# A nanobody on a SnoaL-like domain protein: the swaps and their predicted effects

## The surface being covered

The binder lies across a mixed patch of its target. A helix offers aromatic rings beside acidic, basic and small polar side chains. Neighbouring strands add greasy residues, and the loops between them are rich in lysine, with a few acidic residues among them. A binder here has to satisfy both grease and charge.

The target is a SnoaL-like domain-containing protein from Flavobacteriales, and the binder is a nanobody. Structures and binding changes alike are computed, and no measurement has confirmed them.

Target sequence: MMNKLNNMKKLLLLFLVIAFMGCETKTVEVPVKGGEIMLGKNKGSKFYIAPDENVDVVKNLLKSWNNMDPDGMFEVLEDTITWWVATEKKPIKADKEFIKEYLKSYDSISQVVQGYIPHQWEGQQHVVVSVASREKKYKKDGTFEDDRLFERFFVRDGKIFQVQAWSADWYTND

Starting nanobody sequence: DVQLVESGGGLVQPGGSLRLSCAASESIVKFNMLAWYRQGPGEQRELVAVIFPSGGTYYADSVKGRFTISRDNAKNMVYLLMSNLRPEDTAVYYCNRLLGTPWGQGTQVTVSS

In silico complex, binder last:
Amino acid sequence: MMNKLNNMKKLLLLFLVIAFMGCETKTVEVPVKGGEIMLGKNKGSKFYIAPDENVDVVKNLLKSWNNMDPDGMFEVLEDTITWWVATEKKPIKADKEFIKEYLKSYDSISQVVQGYIPHQWEGQQHVVVSVASREKKYKKDGTFEDDRLFERFFVRDGKIFQVQAWSADWYTND
Amino acid sequence: DVQLVESGGGLVQPGGSLRLSCAASESIVKFNMLAWYRQGPGEQRELVAVIFPSGGTYYADSVKGRFTISRDNAKNMVYLLMSNLRPEDTAVYYCNRLLGTPWGQGTQVTVSS
């Protein structure tokens, strides 16, 4: 009699656990919105934080960049990307040949990211990943570059198609 | 404060050659990438050729195989050797750092048809 009661208690507990697990509420996640597009046909659109898989795309790019690995870079870059320097009116079209030639000038690259912000405004067809970082590049001539970077990586379909970059010298002793 | 001064432009017949020069006001060794751009009549300025510190080069498809960029670090000079010139190569040619400003006055190349 006690074994049947204990088995019924275990069965009841199991049923309660199954019933509790089966009564799963579907929550609608509402994106936190902020910021605003101020110009053009999309004026008034709010921003929200985009999915982190877009950050993973940029992390993979920068891992390959730090390894000076053009083949790895082009797993997450489109075949030709648009590279904007903020002060230029016409971008550079960069393909794998361009990047291979660019990298031949350096012995090593170290870009250390301070943060990634994946964002999108409502109706935007791509995600922007904004990145603040410090980049050291050691040239084959024995000199180096030490830059404070702000970059915007434009992501669609798991690949980067555009990069916008701002840079300034880094001075740690100042 | 770095000045880049272009020269060597002129009038040339189709199939002809010219060598453009770019003189820097200070050592070009400290620049990462040096480039030639051009702007044709009514067109936007476009990249023509790049020379990297390694000595590697990159060319726009429209000039590949016809133009050669080079540099002489001792003389602070960048060159563009243009061969087999065509009327569509008619433009003002500018020398600059790949990501740099300001622009010089450029040098006019005119290929008469």

Numbering simply runs along each chain as shown, not by an antibody scheme. In the starting model, binder Phe52 lies against target Phe98, Glu101 and Tyr102 on the helix, while Tyr58 also meets Phe98. Leu98 and Leu99 reach strand residues Ile92, Trp83 and Val85. Asn32 hydrogen-bonds to target Tyr106, Lys139 and Glu145, and binder Lys64 forms a salt bridge with target Glu97.

Each variant below is compared with the parent sequence, meaning the best design so far.

## Y58F

What happens when Tyr58, in CDR2, loses its hydroxyl but keeps its ring?

Prediction: the swap is damaging, and the starting design remains the parent sequence. Tyr58 rests on target Phe98, but the variant gives no reliable placement for Phe58. The lost polar group may matter, though the parent's contacts do not show how.

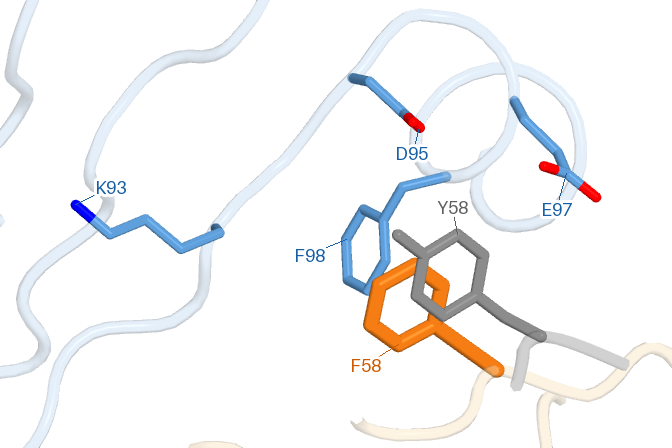
Close-up of Y58F with target Lys93, Asp95, Glu97 and Phe98; the old side chain is gray, the new one orange and the target's residues blue. Throughout, dashed lines are the polar contacts of just the one model drawn; the text goes by what most predictions agree on, which may be fewer bonds.

## G100Y

Can Gly100, in CDR3, give way to a large aromatic residue?

Prediction: binding is weaker, so glycine stays. Gly100 makes only slight contact with target Glu88, and the model does not settle on a trustworthy position for Tyr100. A likely reason is that the site has little room for so much added bulk.

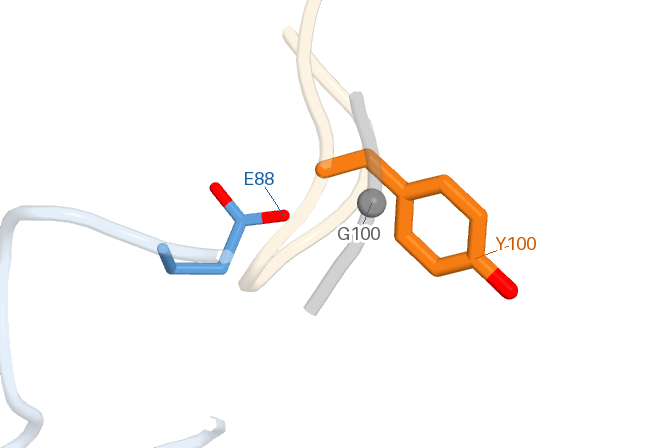
Close-up of G100Y with target Glu88.

## P53V

What if Pro53, in CDR2, becomes valine, which is also nonpolar?

Prediction: the swap is advantageous, and P53V is carried into the parent sequence. Curiously, direct contact shrinks: Pro53 sits against target Ser105, while Val53 only grazes it. Elsewhere, Asn32 gains a hydrogen bond to Ser105 but loses those to Lys139 and Glu145. Tyr58 now meets target Asp95, Gly100's backbone hydrogen-bonds to Glu88, and Leu99 leaves Trp83. These mixed changes do not clearly explain the gain.

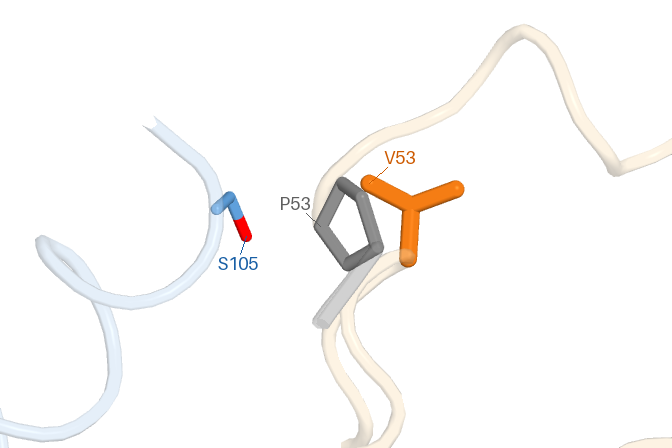
Close-up of P53V with target Ser105.

## F52V

With P53V in place, can the neighbouring Phe52 be trimmed to valine?

Prediction: the swap is severely damaging, and Phe52 is kept. In the parent sequence its ring touches target Phe98, Glu101 and Tyr102. No dependable arrangement emerges for Val52, which is probably too small to replace that ring.

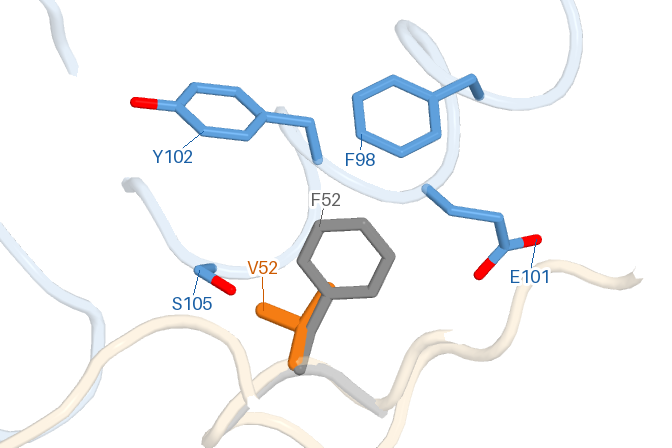
Close-up of F52V, laid onto the earlier design's pose, with target Phe98, Glu101, Tyr102 and Ser105.

## F52M

Would methionine, longer than valine and still nonpolar, serve at position 52?

Prediction: binding is much weaker, and the parent sequence is unchanged. Phe52's contacts with target Phe98, Glu101 and Tyr102 have no readable counterpart, because the variant's pose is uncertain. Methionine brings grease but no aromatic ring, which may be what is missing.

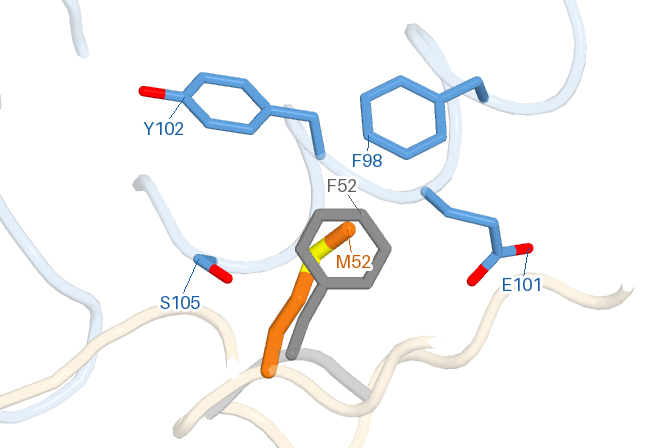
Close-up of F52M with target Phe98, Glu101, Tyr102 and Ser105.

## S54R

What does a long, positively charged side chain do in place of Ser54, in CDR2?

Prediction: the swap strongly destabilizes the complex, so serine remains. Ser54 sits against target Lys104. Arg54 has no confidently modelled position, but placing a positive charge near that lysine plausibly invites repulsion.

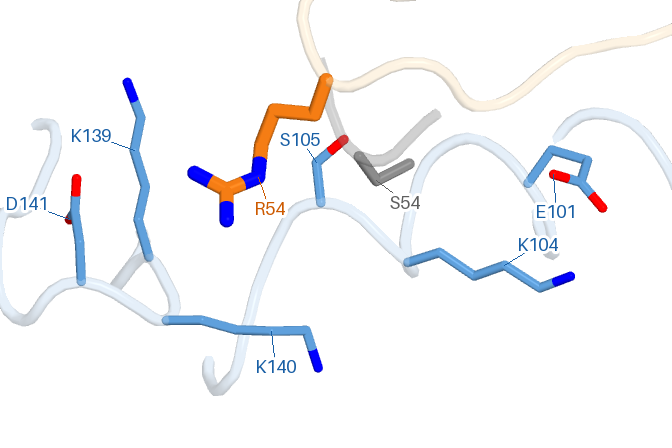
Close-up of S54R with target Glu101, Lys104, Ser105, Lys139, Lys140 and Asp141.

## S54T

Is threonine, which keeps the hydroxyl and adds a methyl group, a gentler choice at position 54?

Prediction: this swap is damaging too, and is not carried forward. Thr54 still touches target Lys104, as Ser54 does, but the hydrogen bond from Gly100's backbone to Glu88 disappears. The extra bulk may be unwelcome, though the local contact alone does not show it.

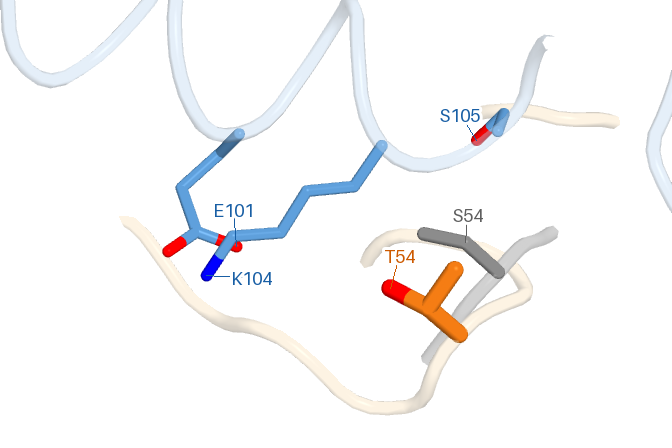
Close-up of S54T with target Glu101, Lys104 and Ser105.

## F52W

If position 52 is given a larger aromatic residue, does tryptophan suit it?

Prediction: binding is far weaker, and phenylalanine stays in the parent sequence. Phe52 meets target Phe98, Glu101 and Tyr102, whereas Trp52 cannot be placed with confidence. Being aromatic is evidently not sufficient in the model; the larger ring system may simply not fit.

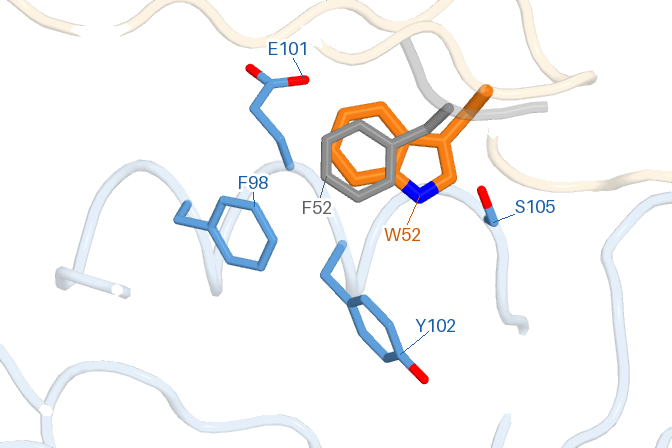
Close-up of F52W with target Phe98, Glu101, Tyr102 and Ser105.

## M33P

What follows when Met33, in CDR1, is exchanged for the shorter, more rigid proline?

Prediction: the swap stabilizes the complex, and M33P joins P53V in the parent sequence. The whole pose shifts. Met33 touches target Tyr102, while Pro33 sits against Ser105. Phe31 now reaches target Lys140 and Asp141, and Asn32 trades its hydrogen bond to Ser105 for one to Lys139. Tyr58 gives up Asp95 and Glu97. The new Phe31 contacts may contribute, but with so much moving, no single one can be credited.

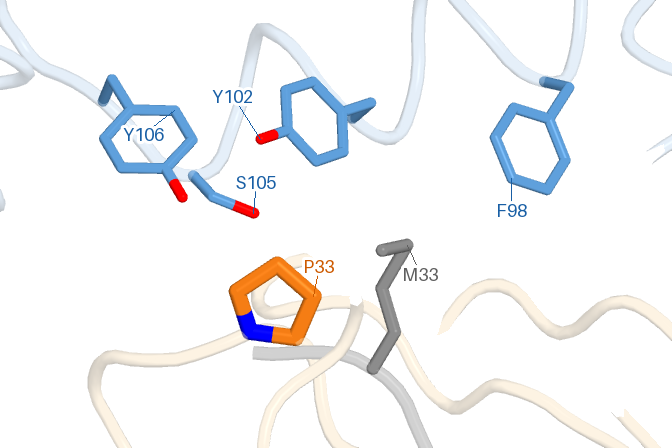
Close-up of M33P with target Phe98, Tyr102, Ser105 and Tyr106.

## F52S

In this shifted pose, could a small polar serine replace Phe52?

Prediction: the swap is highly damaging, and the parent sequence stands. Phe52 still covers target Phe98, Glu101 and Tyr102, but the model offers no secure pose for Ser52. Serine has neither the size nor the greasy character to stand in for the ring, a probable cause of the loss.

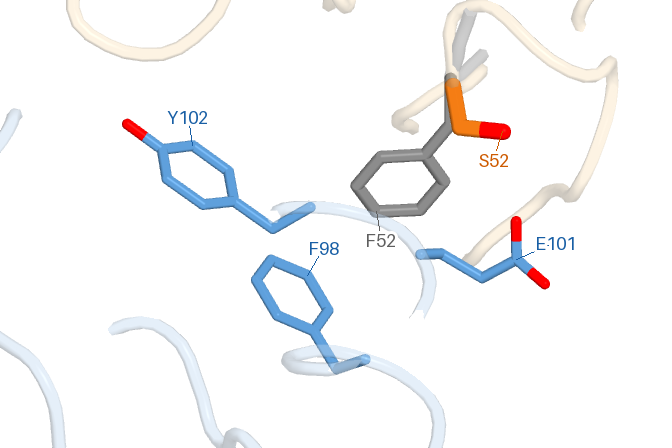
Close-up of F52S, laid onto the earlier design's pose, with target Phe98, Glu101 and Tyr102.

## L99F

What does an aromatic ring do in place of Leu99, in CDR3?

Prediction: binding is much stronger, and L99F joins M33P and P53V in the parent sequence. Leu99 touches only target Val85. Phe99 meets Trp83, Val85, Glu88, Ile92 and Tyr102, and its backbone hydrogen-bonds to Thr87. Tyr37 also contacts and hydrogen-bonds to Glu88, and Val53 reaches Lys140, while Gln44 leaves Lys89. The larger ring probably helps by covering more of this largely greasy patch.

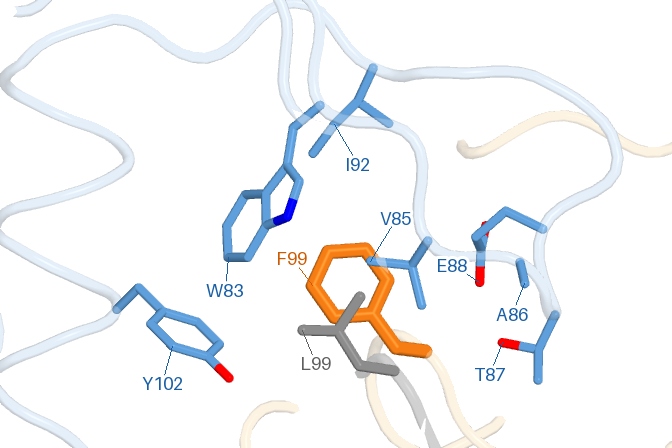
Close-up of L99F with target Trp83, Val85, Ala86, Thr87, Glu88, Ile92 and Tyr102.

## Y58I

Can isoleucine, greasy but not aromatic, take over from Tyr58 in the improved parent sequence?

Prediction: the swap is severely damaging, and Tyr58 is retained. Both side chains touch target Phe98, so keeping that contact is not enough. The missing ring and hydroxyl are a reasonable suspicion.

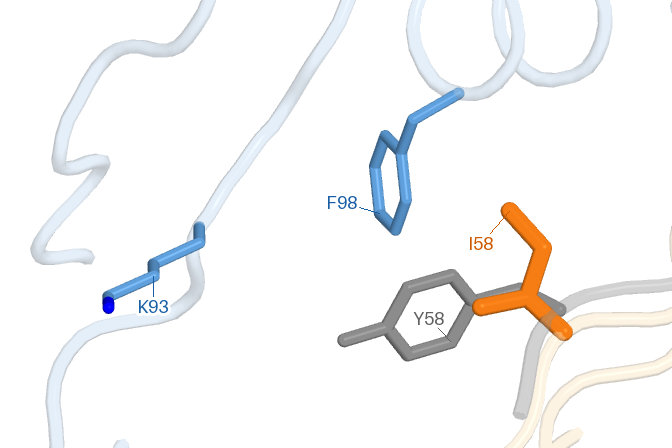
Close-up of Y58I with target Lys93 and Phe98.

## F31M

Does Phe31, in CDR1, need its ring, or will methionine do?

Prediction: binding is weaker, and phenylalanine stays. Met31 touches the same target residues, Lys140 and Asp141. However, Val53 loses Lys140, and Phe99's backbone hydrogen bond to Thr87 goes. Losing the aromatic ring may be the underlying cause.

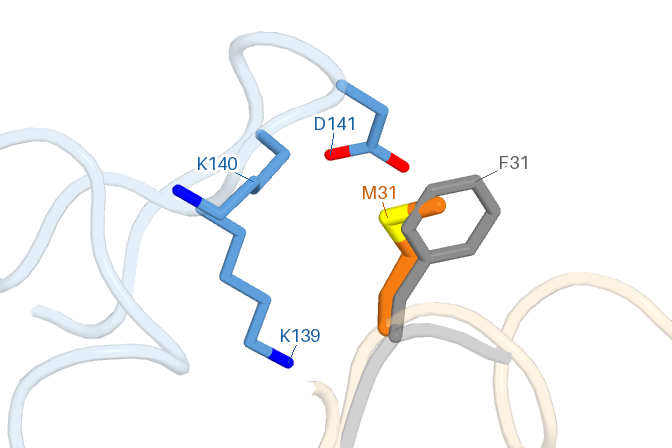
Close-up of F31M with target Lys139, Lys140 and Asp141.

## Y58D

What if position 58 carries a negative charge instead of a tyrosine ring?

Prediction: the swap is strongly destabilizing, and the parent sequence does not change. Tyr58 lies on target Phe98, while Asp58 has no well-defined place in the model. A small charged group is likely a poor partner for that aromatic surface.

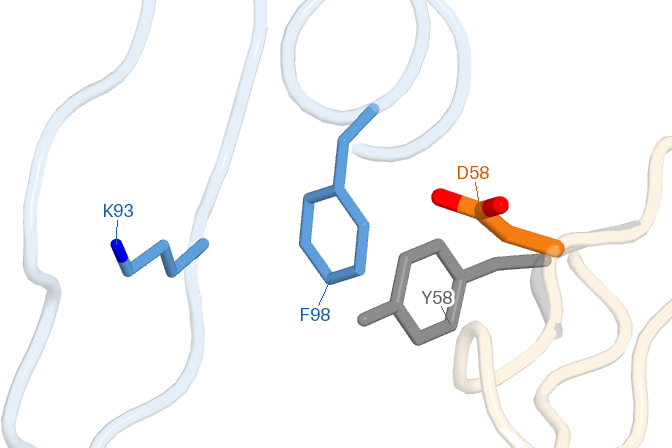
Close-up of Y58D, laid onto the earlier design's pose, with target Lys93 and Phe98.

## S54R in the newer parent sequence

Does arginine at position 54 fare differently now that M33P and L99F are present?

Prediction: it is again highly damaging, and Ser54 is kept. Ser54 hydrogen-bonds to target Glu101 and touches Lys104. Arg54 keeps the Lys104 contact, loses the Glu101 hydrogen bond and brings its positive charge close to Lys140. Phe99's backbone bond to Thr87 also vanishes. Repulsion between like charges is the likeliest explanation.

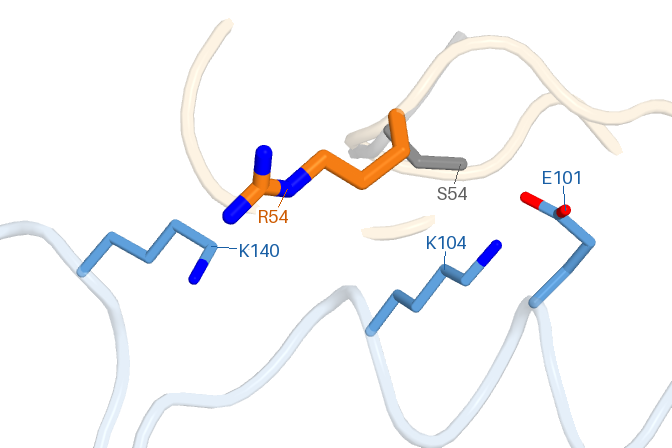
Close-up of S54R with target Glu101, Lys104 and Lys140.

## P33I

Would isoleucine, a bulkier nonpolar residue, improve on Pro33?

Prediction: the swap is damaging, so proline remains. Ile33 actually touches more, adding target Tyr102 to Ser105. Lys30's backbone gains a hydrogen bond to Lys139, and Asn32 switches its hydrogen bond from Lys139 to Tyr106, though it still touches the lysine. Against this, Phe31 loses both Lys140 and Asp141, a plausible reason for the weaker prediction.

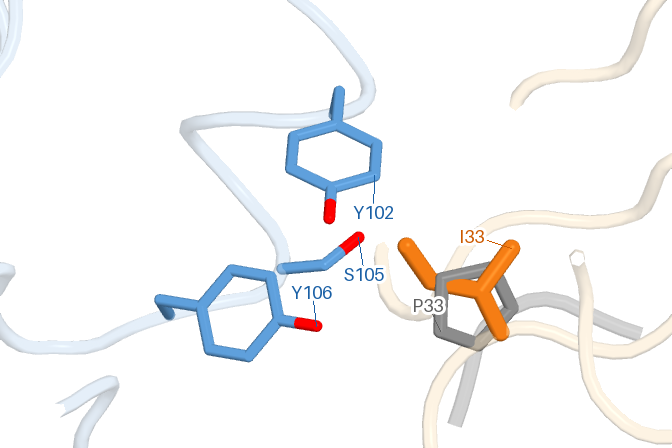
Close-up of P33I with target Tyr102, Ser105 and Tyr106.

## N32R

Can Asn32, in CDR1, profit from a positive charge?

Prediction: binding is weaker, and asparagine stays in the parent sequence. Asn32 hydrogen-bonds to target Lys139. Arg32 gains a salt bridge with Glu145 but also crowds its charge against Lys139. The repulsion may outweigh the new attraction.

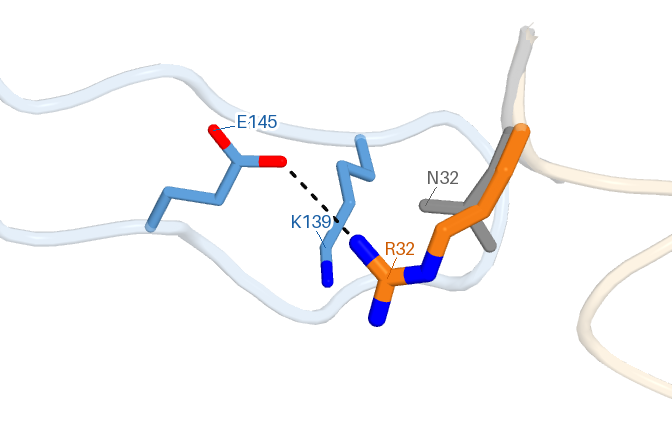
Close-up of N32R with target Lys139 and Glu145.

## L98V

How much does it matter if Leu98, in CDR3, becomes the slightly smaller valine?

Prediction: a great deal; the swap is severely damaging and leucine is kept. Both residues touch target Tyr102. Pro33 gains Tyr102, Gln44 gains Lys89, and Tyr58's side chain hydrogen-bonds to Lys93's backbone, yet Phe99's backbone loses Thr87. Valine's smaller size may leave the site less well filled, but the contacts do not account for so large an effect.

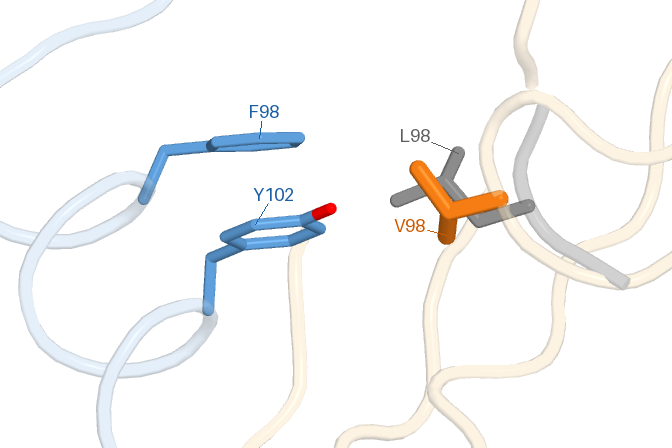
Close-up of L98V with target Phe98 and Tyr102.

## The resulting design

The best design overall is the parent sequence carrying M33P + P53V + L99F. Its predicted binding is much stronger than that of the starting nanobody, and its modelled interface is well defined.

Final nanobody sequence: DVQLVESGGGLVQPGGSLRLSCAASESIVKFNPLAWYRQGPGEQRELVAVIFVSGGTYYADSVKGRFTISRDNAKNMVYLLMSNLRPEDTAVYYCNRLFGTPWGQGTQVTVSS

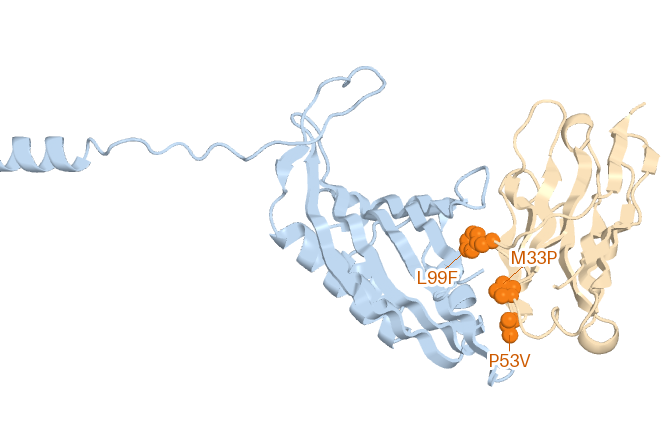
The whole final complex, with the target pale blue, the binder pale orange and the side chains that differ from the start shown as orange spheres.

## What this target wants from a binder

The predictions favor aromatic side chains at the greasy heart of the site. Position 52 wants phenylalanine against target Phe98, Glu101 and Tyr102: valine, methionine, serine and tryptophan are all predicted to be far worse. Position 58 wants tyrosine, since phenylalanine, isoleucine and aspartate all weaken predicted binding. At position 99, phenylalanine is strongly favored over leucine, and it spans the strand residues and Tyr102. Leucine is preferred to valine at position 98.

Around the lysines, the predictions favor restraint. Serine suits position 54 better than threonine or arginine, and asparagine suits position 32 better than arginine, even though that arginine finds an acidic partner. Added positive charge near Lys104, Lys139 or Lys140 is best avoided. Phenylalanine at position 31 is favored over methionine beside Lys140 and Asp141.

Shape seems to matter in the loops too. Proline is preferred at position 33 over methionine and isoleucine, valine over proline at position 53, and glycine over tyrosine at position 100, although that last comparison was made only in the starting design. The reasons at position 53 remain unclear.

A final caution concerns reading contacts too literally. Y58I and L98V keep their main contact and are still predicted to be much worse, so touching the right residue is no guarantee that a side chain suits the site.